# A nanobody against molybdenum cofactor cytidylyltransferase

The starting design is a 117-residue nanobody (VHH) modelled against molybdenum cofactor cytidylyltransferase from Bacillota, possibly a single domain of that protein. All structures and changes in binding are predicted, and none is measured.

Target: MEVEGIVLAAGLSTRTGDNYKMSLDIDGKSIIERCIEGMYDVCSKIIVVGGHRIEEIHSILSRYNKVKVVYNENYRDGMFSSVKEGVRHITKERFFFTPGDYPIINKNTYNAILKIDSDIVIPRFNERKGHPILIKSYLIEDLLNNCNYTSLRDFVRSKYAIIIDVNDSGVLKDVDTMEDYDSVMKIVLDNKENMIKKLQITI

Starting design: QVQLQESGGGLVQAGGSLRLSCKASGITSSILYATWYRQAPGKERELVALISILGSIITVDSVKGRFTISRDNVQNTVYLEMNNLKPEDTAVYYCNAGFVGRRPSYWGQGTQVTVSS

Predicted complex (target, then binder):
């Protein structure tokens, strides 16, 4: 496998009430597990960057042998500090990046992005850019050492990127509120229902 | 320990009605979602209806307009009101529920519904 993944799971999860959003269950799997499973087959290794609730992340993800949970001791400095921590563990020529609260990115979207040879590849659905993004690893030194970047967005904007249209609303579907959770729950169950009907179509 | 107990199944004539209940015990946290599934002999288990913590409802097309899912948060009980029952509704009905702060979800033992023509 020629690609690795970075998944961010270091945030404080303040907008889902008393619930830690990465561990919220959807049809028997947590948000973070569903995020991981989207990229699992295409990646040789997945770096999960934890912070606030790292022990819970370790526990949830212990069964995934390609997953390495790393701690960002500076997680309170914001998302970009976690991005920087994650890229230090990359060893392959390209890597995916996504926040851990994107539980329904389709596996086919990962495959479509991988076919594009560009420094940065970004999926788009309904005219909106989403996740995952694919980045060539030679750019890591600039990302880490250029003091002009204050965010991953600043870094991405400074580079040439190919935007590809994908038929996957999951590239836009993060879980930030309990309303988002409900929306994602419906999509997961609709997909499961459609898959069961496909298996039962032949008489 | 957490247990889900279904009740209200039985034998009913076509066109009749039943009300299934699923009571959760051994837990104090809120229901995150609750689901009714059914499995007919020789068939795969299929989704029937879901109700979420915010009260959003999913009902599959084959029972839409006939079956209604609801819940009582005080009693930690989920209901499936089944009206205008048909022989093809014959199945074991299973309750599944996820709870805030708990993993994985829990399953009841199932209750038989038999619709005679």
């Amino acid at each position: 496998m020629e690609v690795e993944g970075i998944v961010l799971a270091a945030g404080l999860s303040t907008r889902t009430g008393d619930n830690y959003k990465m561990s919220l269950d959807i049809d028997g799997k947590s948000i973070i597990e569903r995020c991981i499973e989207g990229m699992y087959d295409v990646c040789s290794k997945i770096i999960v960057v934890g912070g606030h609730r790292i022990e819970e992340i370790h526990s949830i993800l212990s069964r995934y042998n390609k997953v390495k949970v790393v701690y960002n001791e500076n997680y309170r400095d914001g998302m970009f500090s976690s991005v920087k921590e994650g890229v230090r563990h990359i060893t392959k020529e390209r890597f995916f990046f996504t926040p851990g609260d994107y539980p329904i990115i389709n596996k086919n979207t990962y495959n479509a992005i991988l076919k594009i040879d560009s420094d940065i590849v970004i999926p788009r659905f309904n005219e909106r850019k989403g996740h995952p993004i694919l980045i060539k690893s030679y750019l890591i030194e600039d990302l880490l050492n250029n003091c002009n970047y204050t965010s991953l967005r600043d870094f991405v904007r400074s580079k040439y990127a190919i935007i590809i249209d994908v038929n996957d609303s999951g590239v836009l579907k993060d879980v930030d509120t309990m309303e988002d959770y409900d929306s994602v729950m419906k999509i997961v169950l609709d997909n499961k229902e459609n898959m069961i009907k496909k298996l039962q179509i032949t008489i | 320990q957490v247990q889900l107990q279904e009740s209200g199944g039985g034998l009913v004539q076509a066109g009749g009605s039943l009300r299934l209940s699923c009571k959760a015990s051994g837990i104090t946290s809120s229901i995150l979602y609750a689901t009714w599934y059914r499995q007919a002999p020789g068939k795969e288990r299929e989704l029937v209806a879901l109700i979420s913590i915010l009260g959003s409802i999913i009902t599959v097309d084959s029972v839409k307009g006939r079956f209604t899912i609801s819940r009582d948060n005080v009693q930690n009980t989920v209901y499936l009101e089944m009206n205008n029952l048909k022989p093809e509704d014959t199945a074991v009905y299973y309750c599944n529920a996820g709870f805030v702060g708990r993993r994985p979800s829990y399953w009841g033992q199932g209750t038989q519904v038999t619709v005679s023509s």

Numbering is sequential along each chain, not by an antibody scheme.

In the binder's CDR1, L32 rests against target L24, D25 and Y181, while Y33 hydrogen-bonds to target D25 and the G28 backbone. CDR2 lies along a helical stretch of the target, from M178 to L189. Framework Y37 hydrogen-bonds to target D27 and K192, and R103 in CDR3 forms a salt bridge with target E33.

Each design is compared with the parent sequence, the best one so far.

## CDR2 around target D182

Q: What do I53M and S56R do together in CDR2?

A: Predicted binding is reduced. In the parent, I53 only grazes target M178, and S56 hydrogen-bonds to target D182. The new design has no reliable pose. Arginine could pair with aspartate, but may be too long for this spot; either mutation could be responsible.

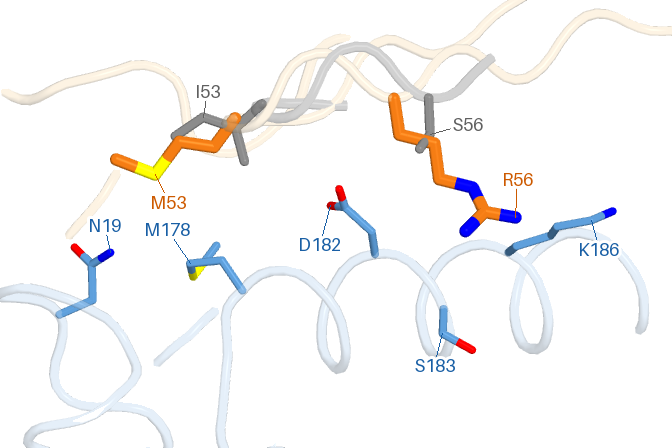
S56R and I53M near target M178, D182 and K186, with old side chains in gray, new ones in orange and target residues in blue. The close-ups each come from a single predicted structure, whose polar contacts are dashed; the description keeps to bonds found in a majority of the models.

Q: How does S52R fare alone?

A: It is predicted to bind far worse. S52 also hydrogen-bonds to target D182, and with arginine the binder's placement becomes uncertain. Opposite charge is apparently not enough, perhaps because only a short side chain fits here.

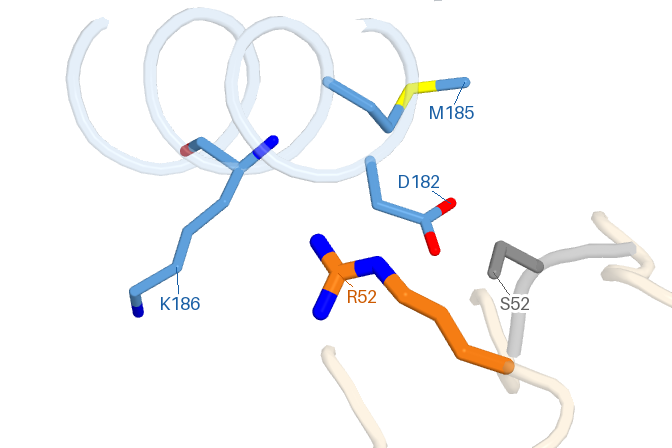
S52R beside target D182, M185 and K186.

## CDR1 and the flanking loops

Q: What happens with L32F in CDR1?

A: Predicted binding is greatly reduced. Leucine sits against target L24, D25 and Y181, whereas phenylalanine yields no dependable model of the complex. Both are hydrophobic, but the rigid ring may need more room.

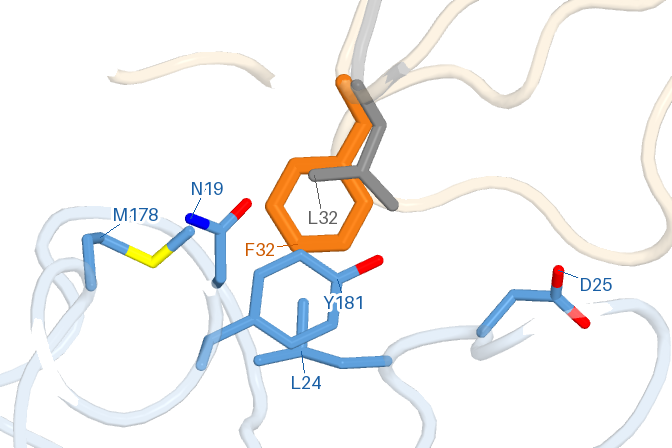
L32F with target L24, D25, M178 and Y181.

Q: And L32V?

A: Valine is predicted to destabilize the complex severely, again leaving the pose unresolved. Shorter and branched next to the backbone, it may fail to reach the surface that leucine covers.

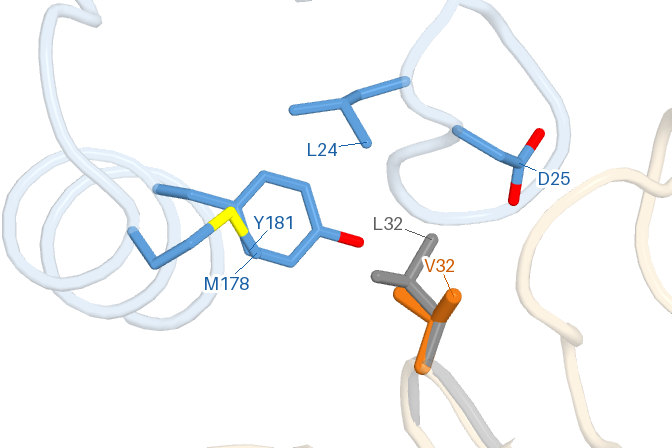
L32V laid onto the parent's pose, near target L24, D25 and Y181.

Q: What about L32R with I58K in CDR2?

A: The pair is predicted to bind much worse, with no trustworthy pose. I58 normally lies against target K186 and L189. Both mutations put a positive charge where a hydrophobic side chain packs, which is plausibly costly, though their effects cannot be separated.

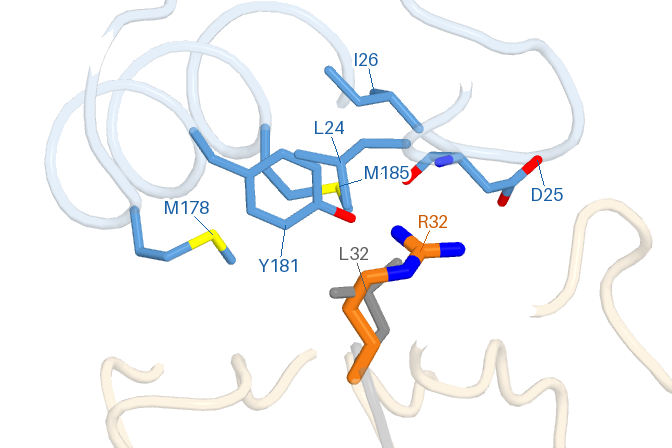
L32R laid onto the parent's pose, among target L24, D25, Y181 and M185.

Q: How do L54I and S56R behave together in CDR2?

A: Predicted binding is sharply reduced, and the binder has no clear placement. In the parent, L54 covers target M178, E179 and D182. Isoleucine moves the branch point, which may spoil that fit, while arginine replaces the serine bonded to D182. Both designs containing S56R lose ground, but neither isolates it.

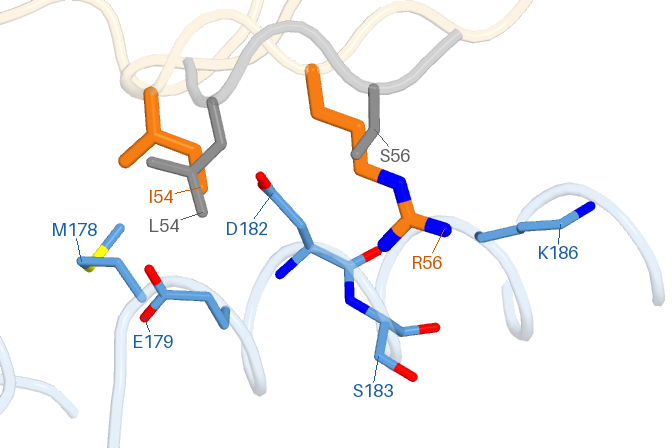
L54I and S56R along target M178, E179, D182 and K186.

Q: What is the effect of Y33S in CDR1?

A: It is predicted to bind far worse, and no convincing pose emerges. Besides its hydrogen bonds, Y33 packs against target D25 and M185. Serine keeps a hydroxyl but probably lacks the reach and surface to link the target's loop and helix.

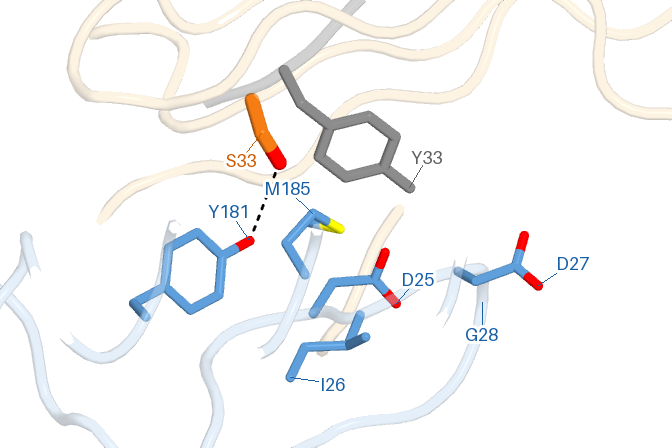
Y33S with target D25, D27, G28 and M185.

Q: What does L32S do?

A: Predicted binding is heavily reduced, with the pose in doubt. Serine offers little nonpolar surface to target L24 and Y181. Together with phenylalanine and valine, this suggests that position 32 needs leucine's shape as well as its hydrophobicity.

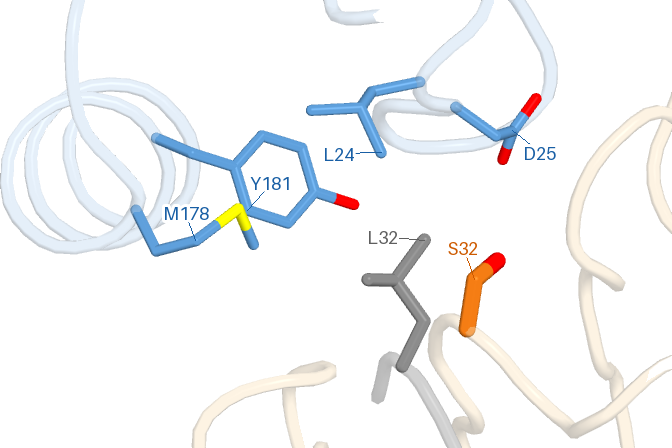
L32S facing target L24, D25 and Y181.

Q: What follows from L32I with R103N in CDR3?

A: The pair is predicted to destabilize the complex strongly, and cannot be placed with confidence. Isoleucine reshapes the side chain facing target L24 and Y181, and neutral asparagine cannot keep the salt bridge to target E33. Either change could matter.

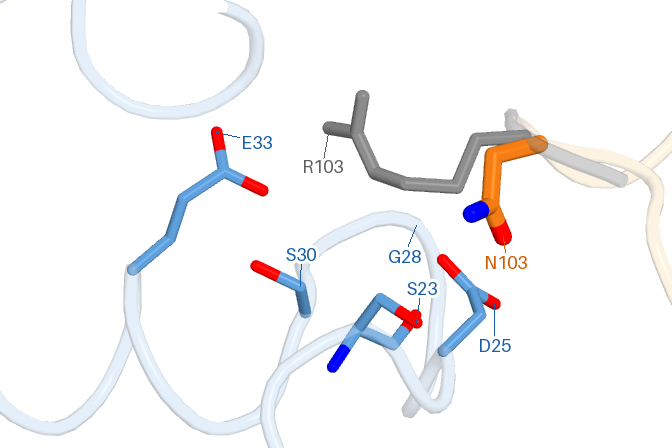
R103N laid onto the parent's pose, near target D25, G28 and E33.

## The helical face and the loop opposite CDR1

Q: What do S52T in CDR2 and V100L in CDR3 do together?

A: Predicted binding is improved, and this design becomes the parent sequence. T52 keeps the hydrogen bond to target D182 and now also packs against it. L100 rests on target N19, which valine only brushes. Each mutation adds one carbon, plausibly filling a small gap, but neither is tested alone.

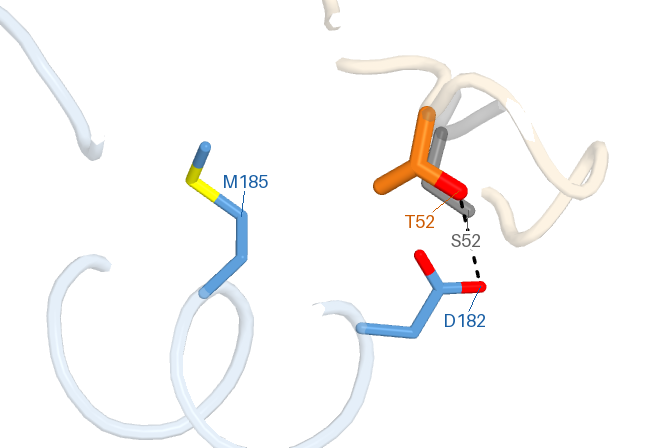
S52T beside target D182 and M185.

Q: How does I58M fare in CDR2?

A: It is predicted to bind better and is carried forward. Methionine keeps the contact with target L189 and trades K186 for D190. Elsewhere, binder L47 now meets target L189, and binder L50 and S56 meet target K186. The flexible, unbranched side chain may let this face settle more closely on the helix.

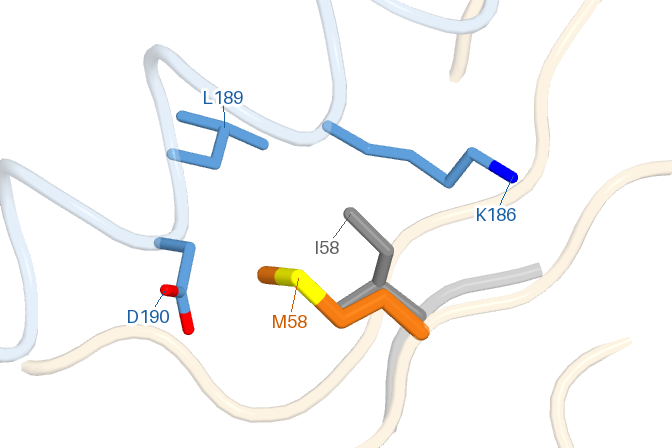
I58M with target K186, L189 and D190.

Q: What happens with L32M and L54T?

A: Predicted binding is greatly reduced. M32 keeps target Y181 and gains M178, but leaves L24 and D25. T54 hydrogen-bonds to target D182 but gives up M178 and E179. Binder Y33 loses its bond to the target G28 backbone, while binder S56 swaps its bond to target D182 for one to K186 and stops packing there. The new hydrogen bonds apparently do not repay these losses, which cannot be assigned to one mutation.

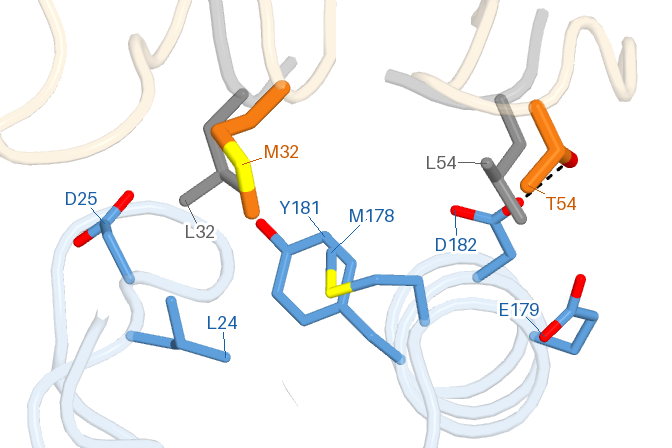
L32M and L54T among target L24, D25, M178, Y181 and D182.

Q: What about Y33Q with L100H?

A: This design is predicted to bind much worse and has no credible pose. In the current parent, Y33 also packs against target D27 and bonds to its backbone. Glutamine can form hydrogen bonds but, like serine, lacks the ring. Histidine changes the side chain resting on target N19, so it may share the blame.

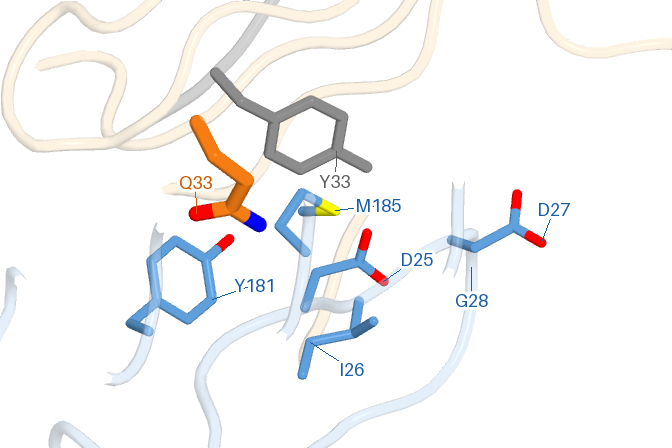
Y33Q with target D25, D27, G28 and M185.

Q: What does L50H do in CDR2?

A: It is predicted to destabilize the complex markedly. H50 still touches target M185 and L189 but loses K186. Binder S56 also stops packing on target K186, and binder M58 on target D190. A polar ring probably suits this largely nonpolar patch poorly and unsettles its neighbours.

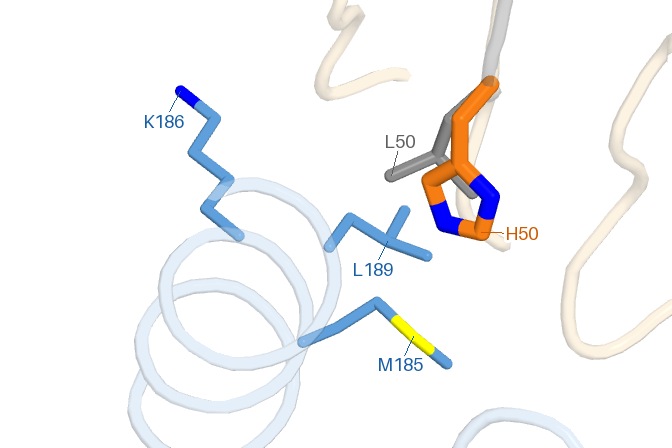
L50H against target M185, K186 and L189.

## CDR3 beside target D25

Q: What is the effect of P104G?

A: Predicted binding is improved, and the mutation is kept. Proline makes only glancing contact with target D25 and G28, whereas G104 forms a backbone hydrogen bond to D25. Binder R103 also gains hydrogen bonds to the side chain and backbone of target S59. Glycine supplies the backbone NH that proline lacks, and its flexibility may let the loop adjust.

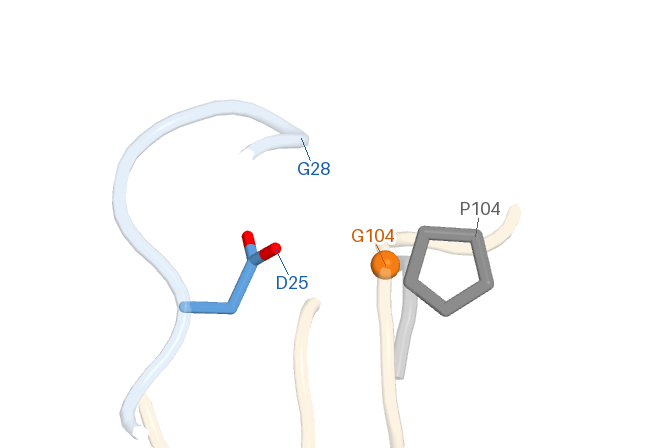
P104G near target D25 and G28.

## What the target wants

The best design carries S52T, I58M, V100L and P104G. It is predicted to bind far better than the starting design, with a confidently modelled interface.

Final design: QVQLQESGGGLVQAGGSLRLSCKASGITSSILYATWYRQAPGKERELVALITILGSIMTVDSVKGRFTISRDNVQNTVYLEMNNLKPEDTAVYYCNAGFLGRRGSYWGQGTQVTVSS

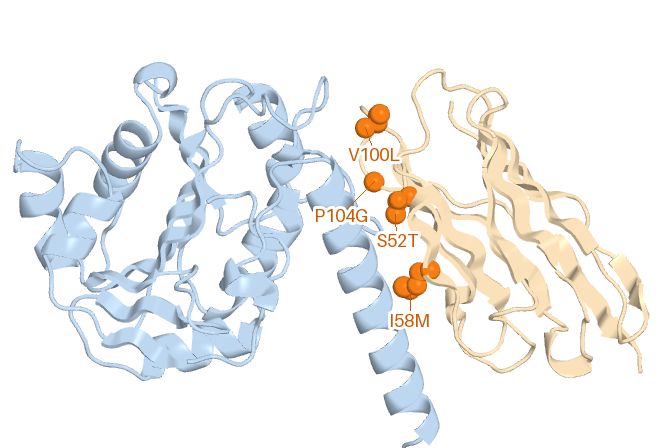
The whole final complex, with the target in pale blue, the binder in pale orange and side chains that differ from the start as orange spheres.

In CDR1, the predictions favor leucine at 32 against target L24 and Y181, and tyrosine at 33 spanning target D25, D27, G28 and M185.

In CDR2, they favor short hydroxyl side chains, T52 and S56, around target D182, with hydrophobic L50, L54 and M58 along the helix. The evidence for T52, L54 and S56 comes from paired mutations.

In CDR3, they favor glycine at 104 with its backbone bond to target D25, and leucine at 100 on target N19, the latter gained only alongside T52.

They disfavor arginine at 52, a larger, smaller or polar residue at 32, loss of the ring at 33, and histidine at 50. Arginine at 56 and lysine at 58 are suspect too, though neither is tested alone.